An antibody Fv against a heavy-metal-associated domain protein

The starting design is an antibody Fv modelled against a heavy-metal-associated domain-containing protein from Tissierellia bacterium. Its heavy chain supplies most of the interface, lying across the target's helices and adjoining loops. Every structure and outcome here is computed, with no affinity measurement behind it.

Target: MKEYKVHGMTCGHCENTVRNIAIKHGAGADVEVDRVSGTVRFQADDRFDNEKFMEAVDEAGYEIEEVTALQTVADQKKKTNSW

Starting design: VH: EVQLVESGGGLVKPGGSLKLSCAASGFDLEYKLLSWVRQTPEKRLEWVAMIKDGDAFKYYPDSVKGRFTISRDNAKNTLYLQMSSLRSEDTAMYYCARIARRRSFEYWGQGTLVTVSS VL: DIQMTQSPASQSASLGESVTITCLASQTISNRLAWYQQKPGKSPQLLIYAASNLLDGVPSRFSGSGSGTKFSFKISSLQAEDFVSYYCQQGLDYKLTFGGGTKLEIK

A model of the two together, with the target as the first chain:
């Protein structure tokens, strides 16, 4: 299971762009994208390249970070920074 | 190798129109953040158009809004800038650019010169 | 719109010296600041993104620093090829704006 936080998704087109990038880079068919929370989740095949995926999202104009269990807890407690 | 090659520049009278092309190679345009940037004779750099998420979003500064239209043709791997109602202050070198690295202009073409003069 | 004030507009220096160029943003832009080099007759070339990250192949004598509203670009041990023009650019939003540029001239 891969999970990311993606910033800058303002509409359904944005979600579809991120979903399609994930599929192109080896995500399974069930890519979960929620623009409100910024959450992106999917199962990836063994050809998935995390660095290349994150680079492709950046090239589309979005900010992306990989999520860990500790980051998930911290995100729930603090929403302090602006961009 | 990423390459961007602009064409279509030239001399045009005020009020005229011109369409610039940018042939891309080494990457597919789909899902890329793509832009036109101009450099004036005074060497000032100004972004003048951006296209994002296919054709879903097109952005322009106020200086060209309503006069310039960015578009792309994924099948031809080509980006376009349609310019109309041209003014003398639109005289510039026009660059095609691909954005990456936290919204930086990572890749640039060599430029095509547009001169708007009587 | 976010205005970028770049200084100086022009700077003279000798080979082997160091120079610093400054960009001030009209509002906070976090670390979303890029630096470009432009040689005469050529397009701009990205050197630094996100304030301090050098692109691959950029000599280590180039460096960037800053966050928020004030950013600095430094060239140490100036080489002959460095006497060209430099620009900053903010990337916080999609209305990308550039500084006015700095022309670096050899004394």
């Amino acid at each position: 299971m891969k999970e990311y936080k993606v910033h800058g998704m303002t509409c359904g087109h944005c979600e579809n762009t991120v979903r399609n990038i994930a599929i192109k880079h080896g995500a399974g068919a069930d890519v979960e994208v929620d623009r409100v929370s910024g959450t992106v989740r999917f199962q990836a095949d063994d050809r998935f390249d995390n660095e290349k995926f994150m680079e492709a999202v950046d090239e589309a104009g979005y900010e992306i970070e990989e999520v860990t269990a500790l980051q998930t807890v911290a995100d729930q407690k603090k929403k302090t920074n602006s961009w | 190798e990423v390459q961007l090659v602009e064409s279509g520049g030239g001399l045009v009278k005020p009020g005229g129109s011109l369409k610039l092309s940018c042939a891309a190679s080494g990457f597919d345009l789909e899902y890329k953040l793509l832009s036109w940037v101009r450099q004036t004779p005074e060497k000032r750099l100004e972004w003048v158009a951006m296209i994002k998420d296919g054709d879903a979003f097109k952005y322009y500064p106020d200086s060209v809004k309503g006069r310039f239209t960015i578009s792309r043709d994924n099948a031809k791997n080509t980006l376009y800038l349609q310019m109309s109602s041209l003014r003398s202050e639109d005289t510039a070198m026009y660059y095609c650019a691909r954005i990456a690295r936290r919204r930086s202009f990572e890749y640039w073409g060599q430029g095509t010169l547009v001169t708007v003069s009587s | 719109d976010i205005q970028m004030t770049q200084s100086p507009a022009s700077q003279s220096a000798s080979l082997g010296e160091s120079v610093t160029i400054t960009c001030l943003a009209s509002q906070t832009i976090s670390n979303r600041l890029a630096w470009y080099q432009q040689k005469p007759g050529k397009s701009p070339q990205l050197l630094i993104y996100a304030a301090s990250n050098l692109l691959d192949g950029v000599p280590s004598r180039f460096s960037g620093s800053g966050s928020g509203t004030k950013f600095s670009f430094k060239i140490s041990s100036l080489q002959a090829e460095d006497f060209v023009s430099y620009y900053c650019q903010q990337g916080l939003d999609y209305k990308l704006t550039f500084g006015g540029g700095t022309k670096l001239e050899i004394k």

Numbering is sequential along each chain. Binder residues are labelled heavy or light, and unlabelled residues belong to the target.

In CDR-H1, heavy Y31 rests on T17, N20 and I21, while heavy L33 pairs its backbone with that of E59. CDR-H2 covers C11, H13, C14, T17 and Y62. The arginine-rich CDR-H3 faces the acidic D58, E59 and E63, with heavy R98 forming a salt bridge to E59. Light R32 and light Y94 reach E63 and G61, respectively. Each trial mutates the parent sequence, meaning the best design so far.

Trial 1. Heavy R102->T shortens a CDR-H3 residue whose backbone hydrogen-bonds to D58. The predicted interaction between the target and this variant suffers. Threonine keeps the backbone bond, so the contacts do not explain the decline, though losing a positive charge near an acidic surface may contribute. The parent sequence stays.

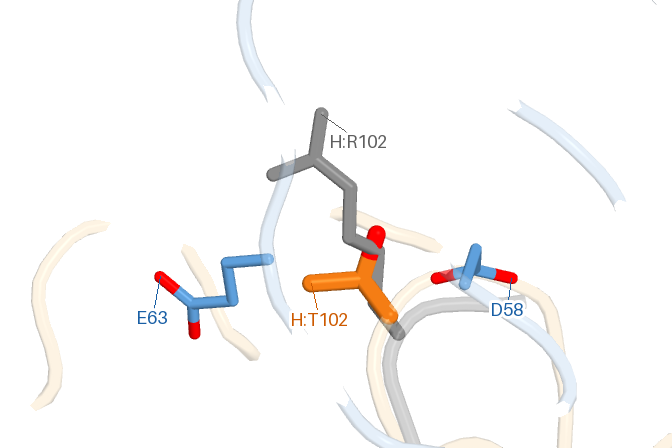
Heavy R102->T near D58 and E63, with the old side chain gray, the new one orange and target residues blue. The close-ups each come from a single predicted structure, whose polar contacts are dashed; some don't hold up in repeat predictions, and the text doesn't count them.

Trial 2. Heavy D53->V, heavy I99->N and light R32->I enter together. Heavy D53 in CDR-H2 lies against T17 and hydrogen-bonds to Y62, heavy I99 in CDR-H3 grazes E59, and light R32 in CDR-L1 forms a salt bridge with E63. Predicted binding is worse than that of the parent sequence. Neither new hydrophobic residue holds a lasting target contact, and heavy N99 remains marginal. CDR-H2 rearranges, with heavy D55 replacing heavy K52 as a hydrogen-bond partner of Y62. The lost polar contacts plausibly matter, but their effects cannot be separated.

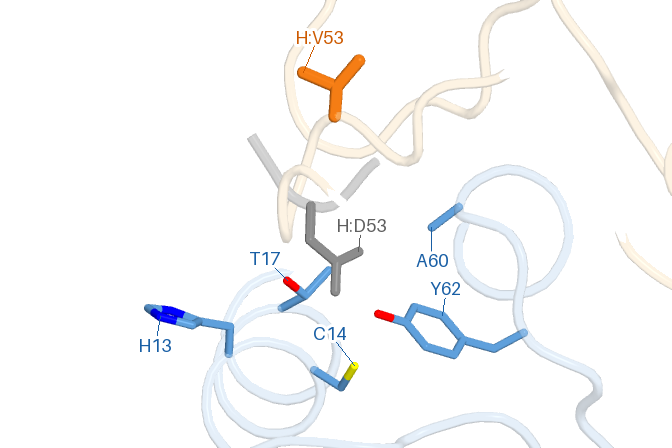
Heavy D53->V with H13, C14, T17, A60 and Y62.

Trial 3. Heavy R102->K keeps the positive charge at the position whose backbone binds D58. The mutation weakens modelled binding to the target. That bond survives and heavy A100 settles against E59, but heavy R101 loses its bond to D58, heavy K52 its bond to Y62, and heavy Y31 its packing on N20. Charge alone apparently does not reproduce what arginine does in this loop.

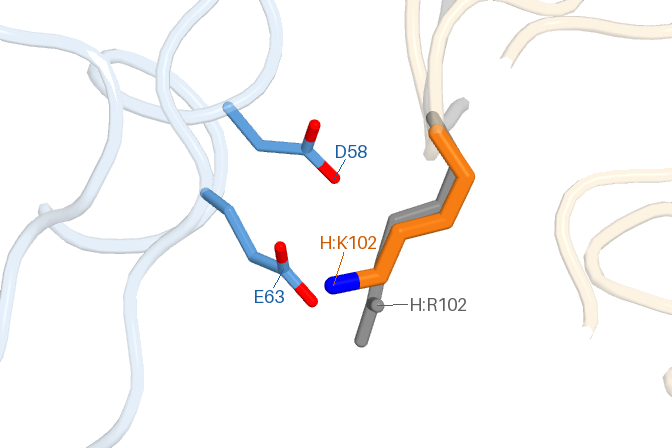
Heavy R102->K beside D58 and E63.

Trial 4. This variant combines heavy K32->M, heavy R102->Y and light L92->V. Heavy K32 in CDR-H1 brushes E59, heavy R102 has its backbone bond to D58, and light L92 in CDR-L3 has no consistent target contact. The set is a major setback for predicted binding, and the complex can no longer be modelled reliably. Removing positive charges beside the acidic patch is one possible cause.

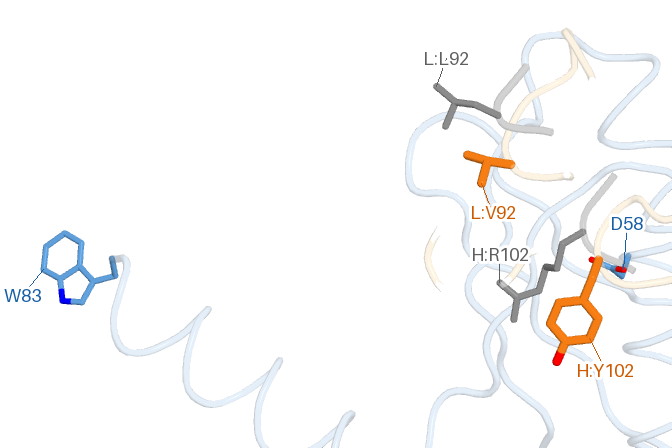
Heavy R102->Y and light L92->V, shown with D58 and W83.

Trial 5. Heavy L33->K puts a charge on the CDR-H1 residue that hydrogen-bonds to E59 backbone to backbone. Computed binding strength seems far lower than for the parent sequence, and no dependable pose emerges. Lysine could in principle make the same bond, so the side chain is the likely problem. This position may need nonpolar packing, even next to an acidic residue.

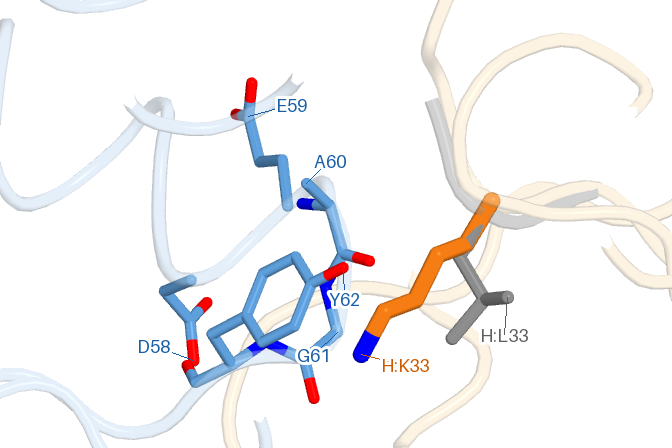
Heavy L33->K laid onto the parent sequence's pose, with D58, E59, A60, G61 and Y62.

Trial 6. The mutations are heavy D53->S, heavy I99->L and heavy R101->N. The old residues respectively contact T17 and Y62, skim E59, and bind D58 through the CDR-H3 backbone. The modelled interaction with the target suffers. Heavy S53 still hydrogen-bonds to Y62 but leaves T17, while heavy L99 and heavy N101 keep their predecessors' contacts. Heavy A100 gains packing on E59, and heavy K52 loses its bond to Y62. A looser CDR-H2 or a less positive CDR-H3 could account for the result.

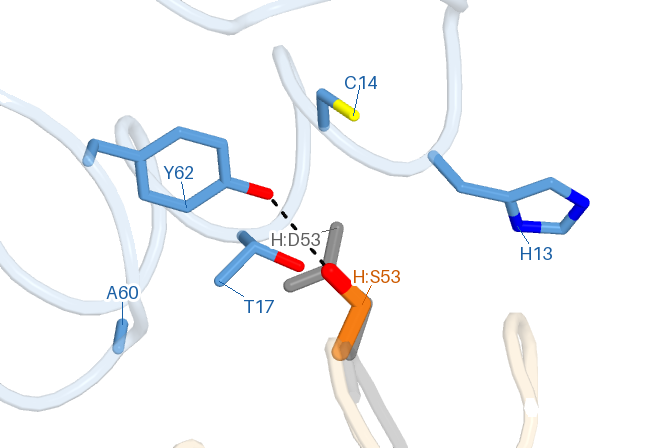
Heavy D53->S with H13, C14, T17, A60 and Y62.

Trial 7. Heavy R103->N replaces a CDR-H3 arginine that forms a salt bridge with E63 and a hydrogen bond to the G61 backbone. Predicted binding is much worse than that of the parent sequence, with no trustworthy placement on the target. Asparagine is shorter and neutral, so this isolated change suggests that the position needs arginine's reach, its charge, or both.

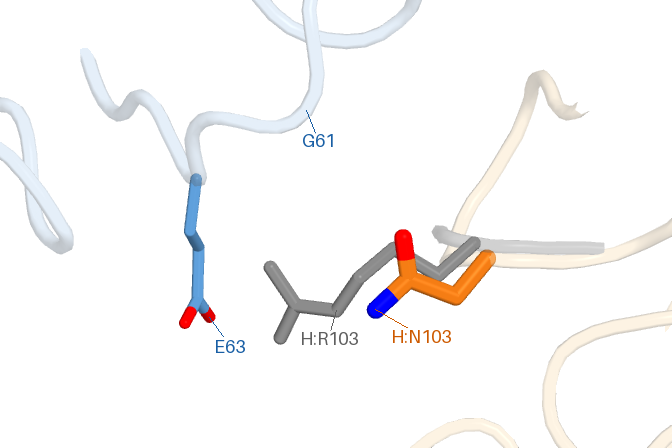
Heavy R103->N near G61 and E63.

Trial 8. Heavy K32->L, heavy I99->V and heavy A100->V alter residues that only graze E59, with heavy A100 also brushing D58. Together they sharply weaken predicted binding, leaving the docking uncertain. Such faint contacts do not explain so large a loss, but these residues may help shape the loops.

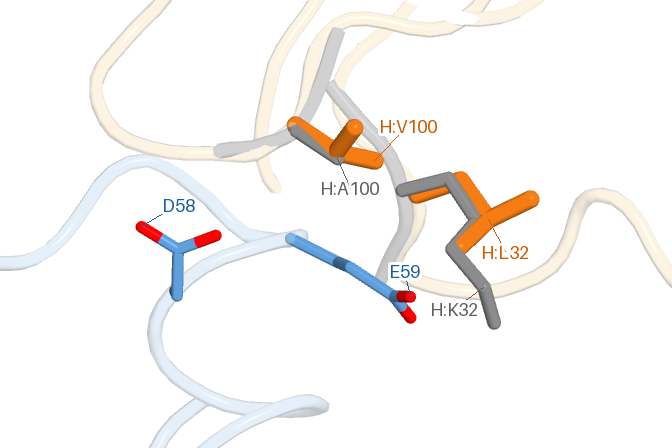
Heavy A100->V and heavy K32->L laid onto the parent sequence's pose, with D58 and E59.

Trial 9. Heavy L33->I comes with light R32->Q and light L92->F. Heavy L33 pairs with the E59 backbone, light R32 bridges to E63, and light L92 makes no regular contact. The combination is a roughly neutral change for computed binding. Heavy I33 now lies against A60 and W83, light F92 packs on N81 and bonds to W83 through its backbone, and light Q32 just reaches T80. The salt bridges to E63 from light R32 and heavy R103 are gone. New contacts with the target's C-terminal end appear to offset the losses, and the parent sequence is retained.

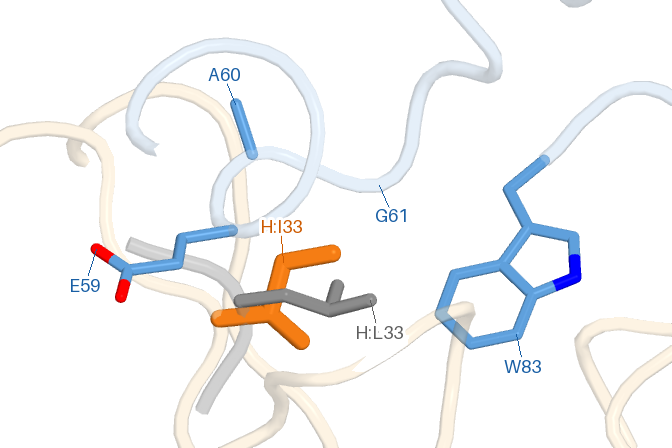
Heavy L33->I with E59, A60, G61 and W83.

Trial 10. Heavy Y31->L is combined with heavy K32->T and heavy I99->K. The tyrosine covers T17, N20 and I21 and hydrogen-bonds to N20, while the other residues sit at the edge of E59. Predicted binding strength seems much lower than for the parent sequence, and the model finds no convincing arrangement. Leucine lacks both the ring and the hydroxyl, which makes it a suspect, although the accompanying mutations could also be responsible.

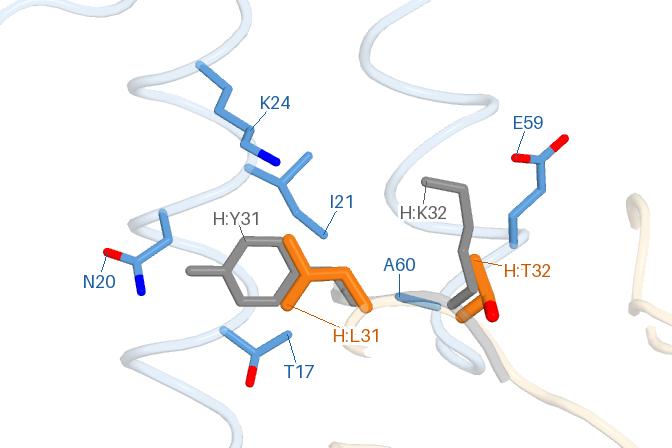
Heavy Y31->L and heavy K32->T with T17, N20, I21, K24, E59 and A60.

Trial 11. Heavy R102->L, light R32->Y and light L92->Y change a backbone partner of D58, a salt-bridge partner of E63 and a residue without a stable contact. The predicted interaction suffers badly, and the pose is unresolved. Trading arginines for bulky neutral residues may suit the acidic surface poorly.

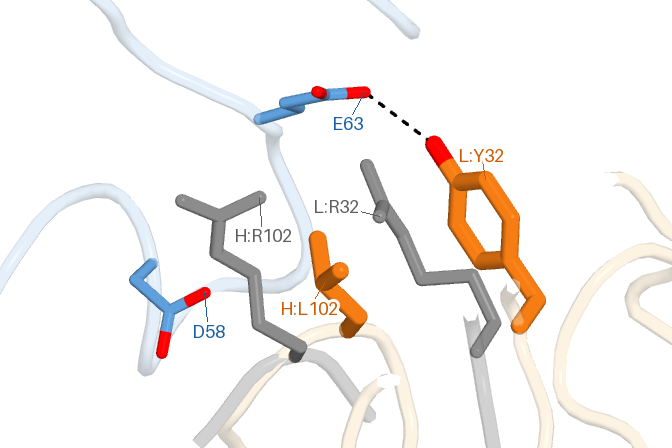
Heavy R102->L and light R32->Y near D58 and E63.

Trial 12. Light Y94->F removes the hydroxyl from a CDR-L3 residue that rests on G61 and hydrogen-bonds to its backbone. Predicted binding is better than that of the parent sequence. The ring stays on G61 without the hydrogen bond. Elsewhere, heavy E30 gains a salt bridge with K24, heavy K32 packs on E59, and heavy F57 meets H13. Releasing the bond may let the Fv seat more favorably. This variant becomes the parent sequence.

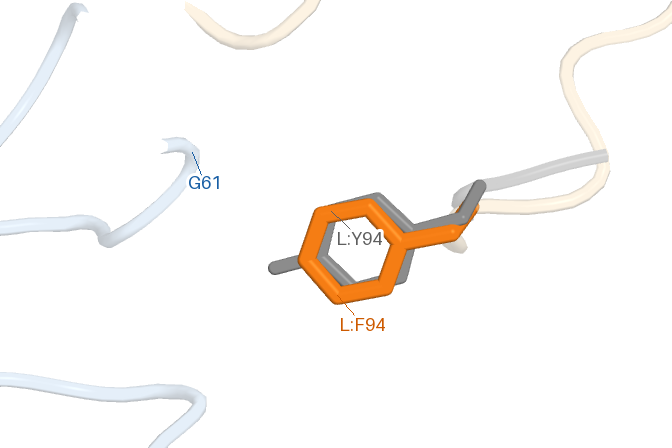
Light Y94->F beside G61.

Trial 13. Heavy R102->T, heavy S104->G and heavy E106->L all fall in CDR-H3. Heavy R102 binds D58 through its backbone, and the other two have no persistent target contact. The mutations strengthen modelled binding. Heavy T102 keeps the backbone bond and adds a side-chain hydrogen bond and packing with D58. Heavy L106 lies against E59, while heavy G104 stays off the target. Heavy L33 and heavy K52 close onto G61, and heavy K52 switches its hydrogen bond from Y62 to the G8 backbone. The heavy K32 and heavy F57 contacts gained in trial 12 lapse.

Heavy R102->T alone lowered predicted binding in trial 1, so its value appears to depend on context, which now also includes light F94. Glycine may let the loop adjust, and removing the glutamate may ease repulsion from E59. No single mutation can take the credit, and all three carry forward.

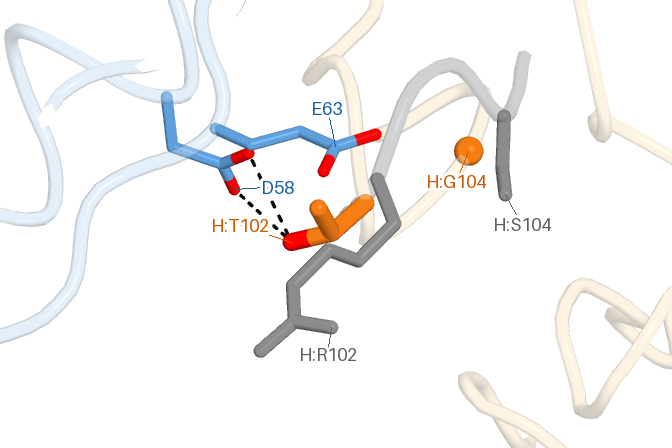
Heavy R102->T and heavy S104->G near D58 and E63.

Trial 14. The mutations are heavy A56->I, heavy F57->L and heavy A100->S. Heavy A56 touches H13, heavy F57 covers C11 and C14, and heavy A100 now packs on D58 and E59. The set is about neutral for predicted binding. Heavy I56 stays on H13, heavy L57 only skims C14, and heavy S100 hydrogen-bonds to D58. The new bond may balance the reduced packing. The parent sequence is unchanged.

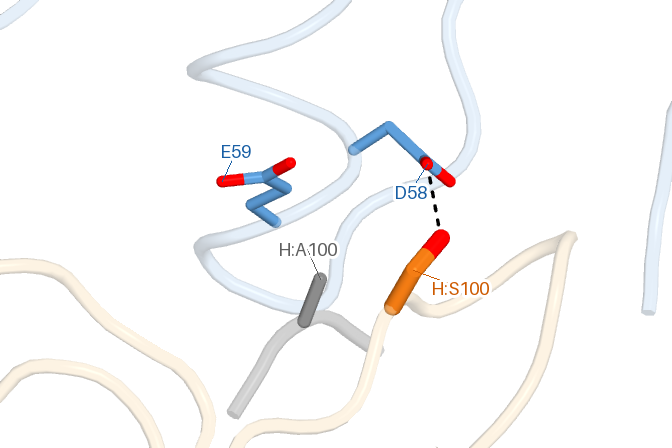
Heavy A100->S beside D58 and E59.

Trial 15. Heavy Y31->Q, heavy I99->N and heavy R103->G are introduced together. Heavy Y31 sits on T17, N20 and I21, heavy I99 grazes E59, and heavy R103 now forms salt bridges with D58 and E59. Computed binding strength seems far lower than for the parent sequence, with no credible pose. Losing the arginine could suffice, as trial 7 suggests, and losing the tyrosine may add to the damage.

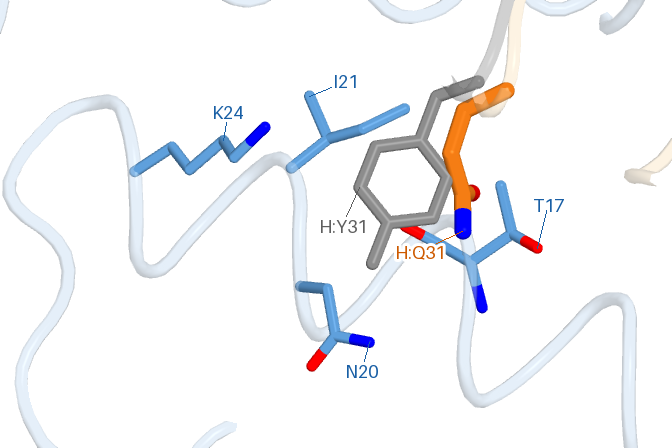
Heavy Y31->Q laid onto the parent sequence's pose, with T17, N20, I21 and K24.

The best design is the trial 13 variant, carrying light Y94->F and heavy R102->T, S104->G and E106->L. Its predicted binding is far better than that of the starting design, although the modelled interface is only moderately certain.

Final design: VH: EVQLVESGGGLVKPGGSLKLSCAASGFDLEYKLLSWVRQTPEKRLEWVAMIKDGDAFKYYPDSVKGRFTISRDNAKNTLYLQMSSLRSEDTAMYYCARIARTRGFLYWGQGTLVTVSS VL: DIQMTQSPASQSASLGESVTITCLASQTISNRLAWYQQKPGKSPQLLIYAASNLLDGVPSRFSGSGSGTKFSFKISSLQAEDFVSYYCQQGLDFKLTFGGGTKLEIK

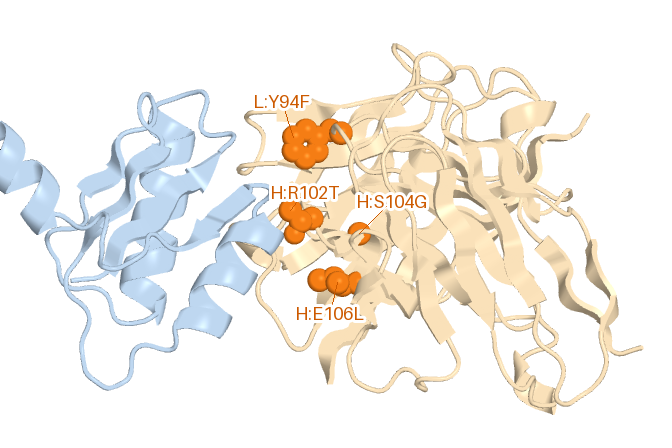
The final complex, with the target pale blue, the binder pale orange and side chains that differ from the start as orange spheres.

The predictions favor a binder that meets D58, E59 and E63 with long, positive side chains. In the final model, heavy R98 pairs with E59, heavy R103 with D58 and E59, and heavy R101 and light R32 with E63. Of these, only heavy R103 is tested alone. Backbone bonds from heavy L33, R101 and T102 secure the same stretch, and the models prefer a nonpolar side chain at heavy 33. They also favor phenylalanine over tyrosine at light 94, and the combination of heavy T102, G104 and L106.

On the neighboring surface, the best model keeps aromatic heavy Y31 on T17, N20 and I21, with polar heavy K52 and D53 around Y62. The evidence for heavy Y31 and D53 comes only from combined mutations, while heavy 56, 57 and 100 appear to allow some variation. The predictions argue against lysine at heavy 33, a short neutral residue at heavy 103, and swapping heavy R102 on its own. They also give no support to replacing heavy K32, since every variant that does so loses its pose, though always alongside other mutations.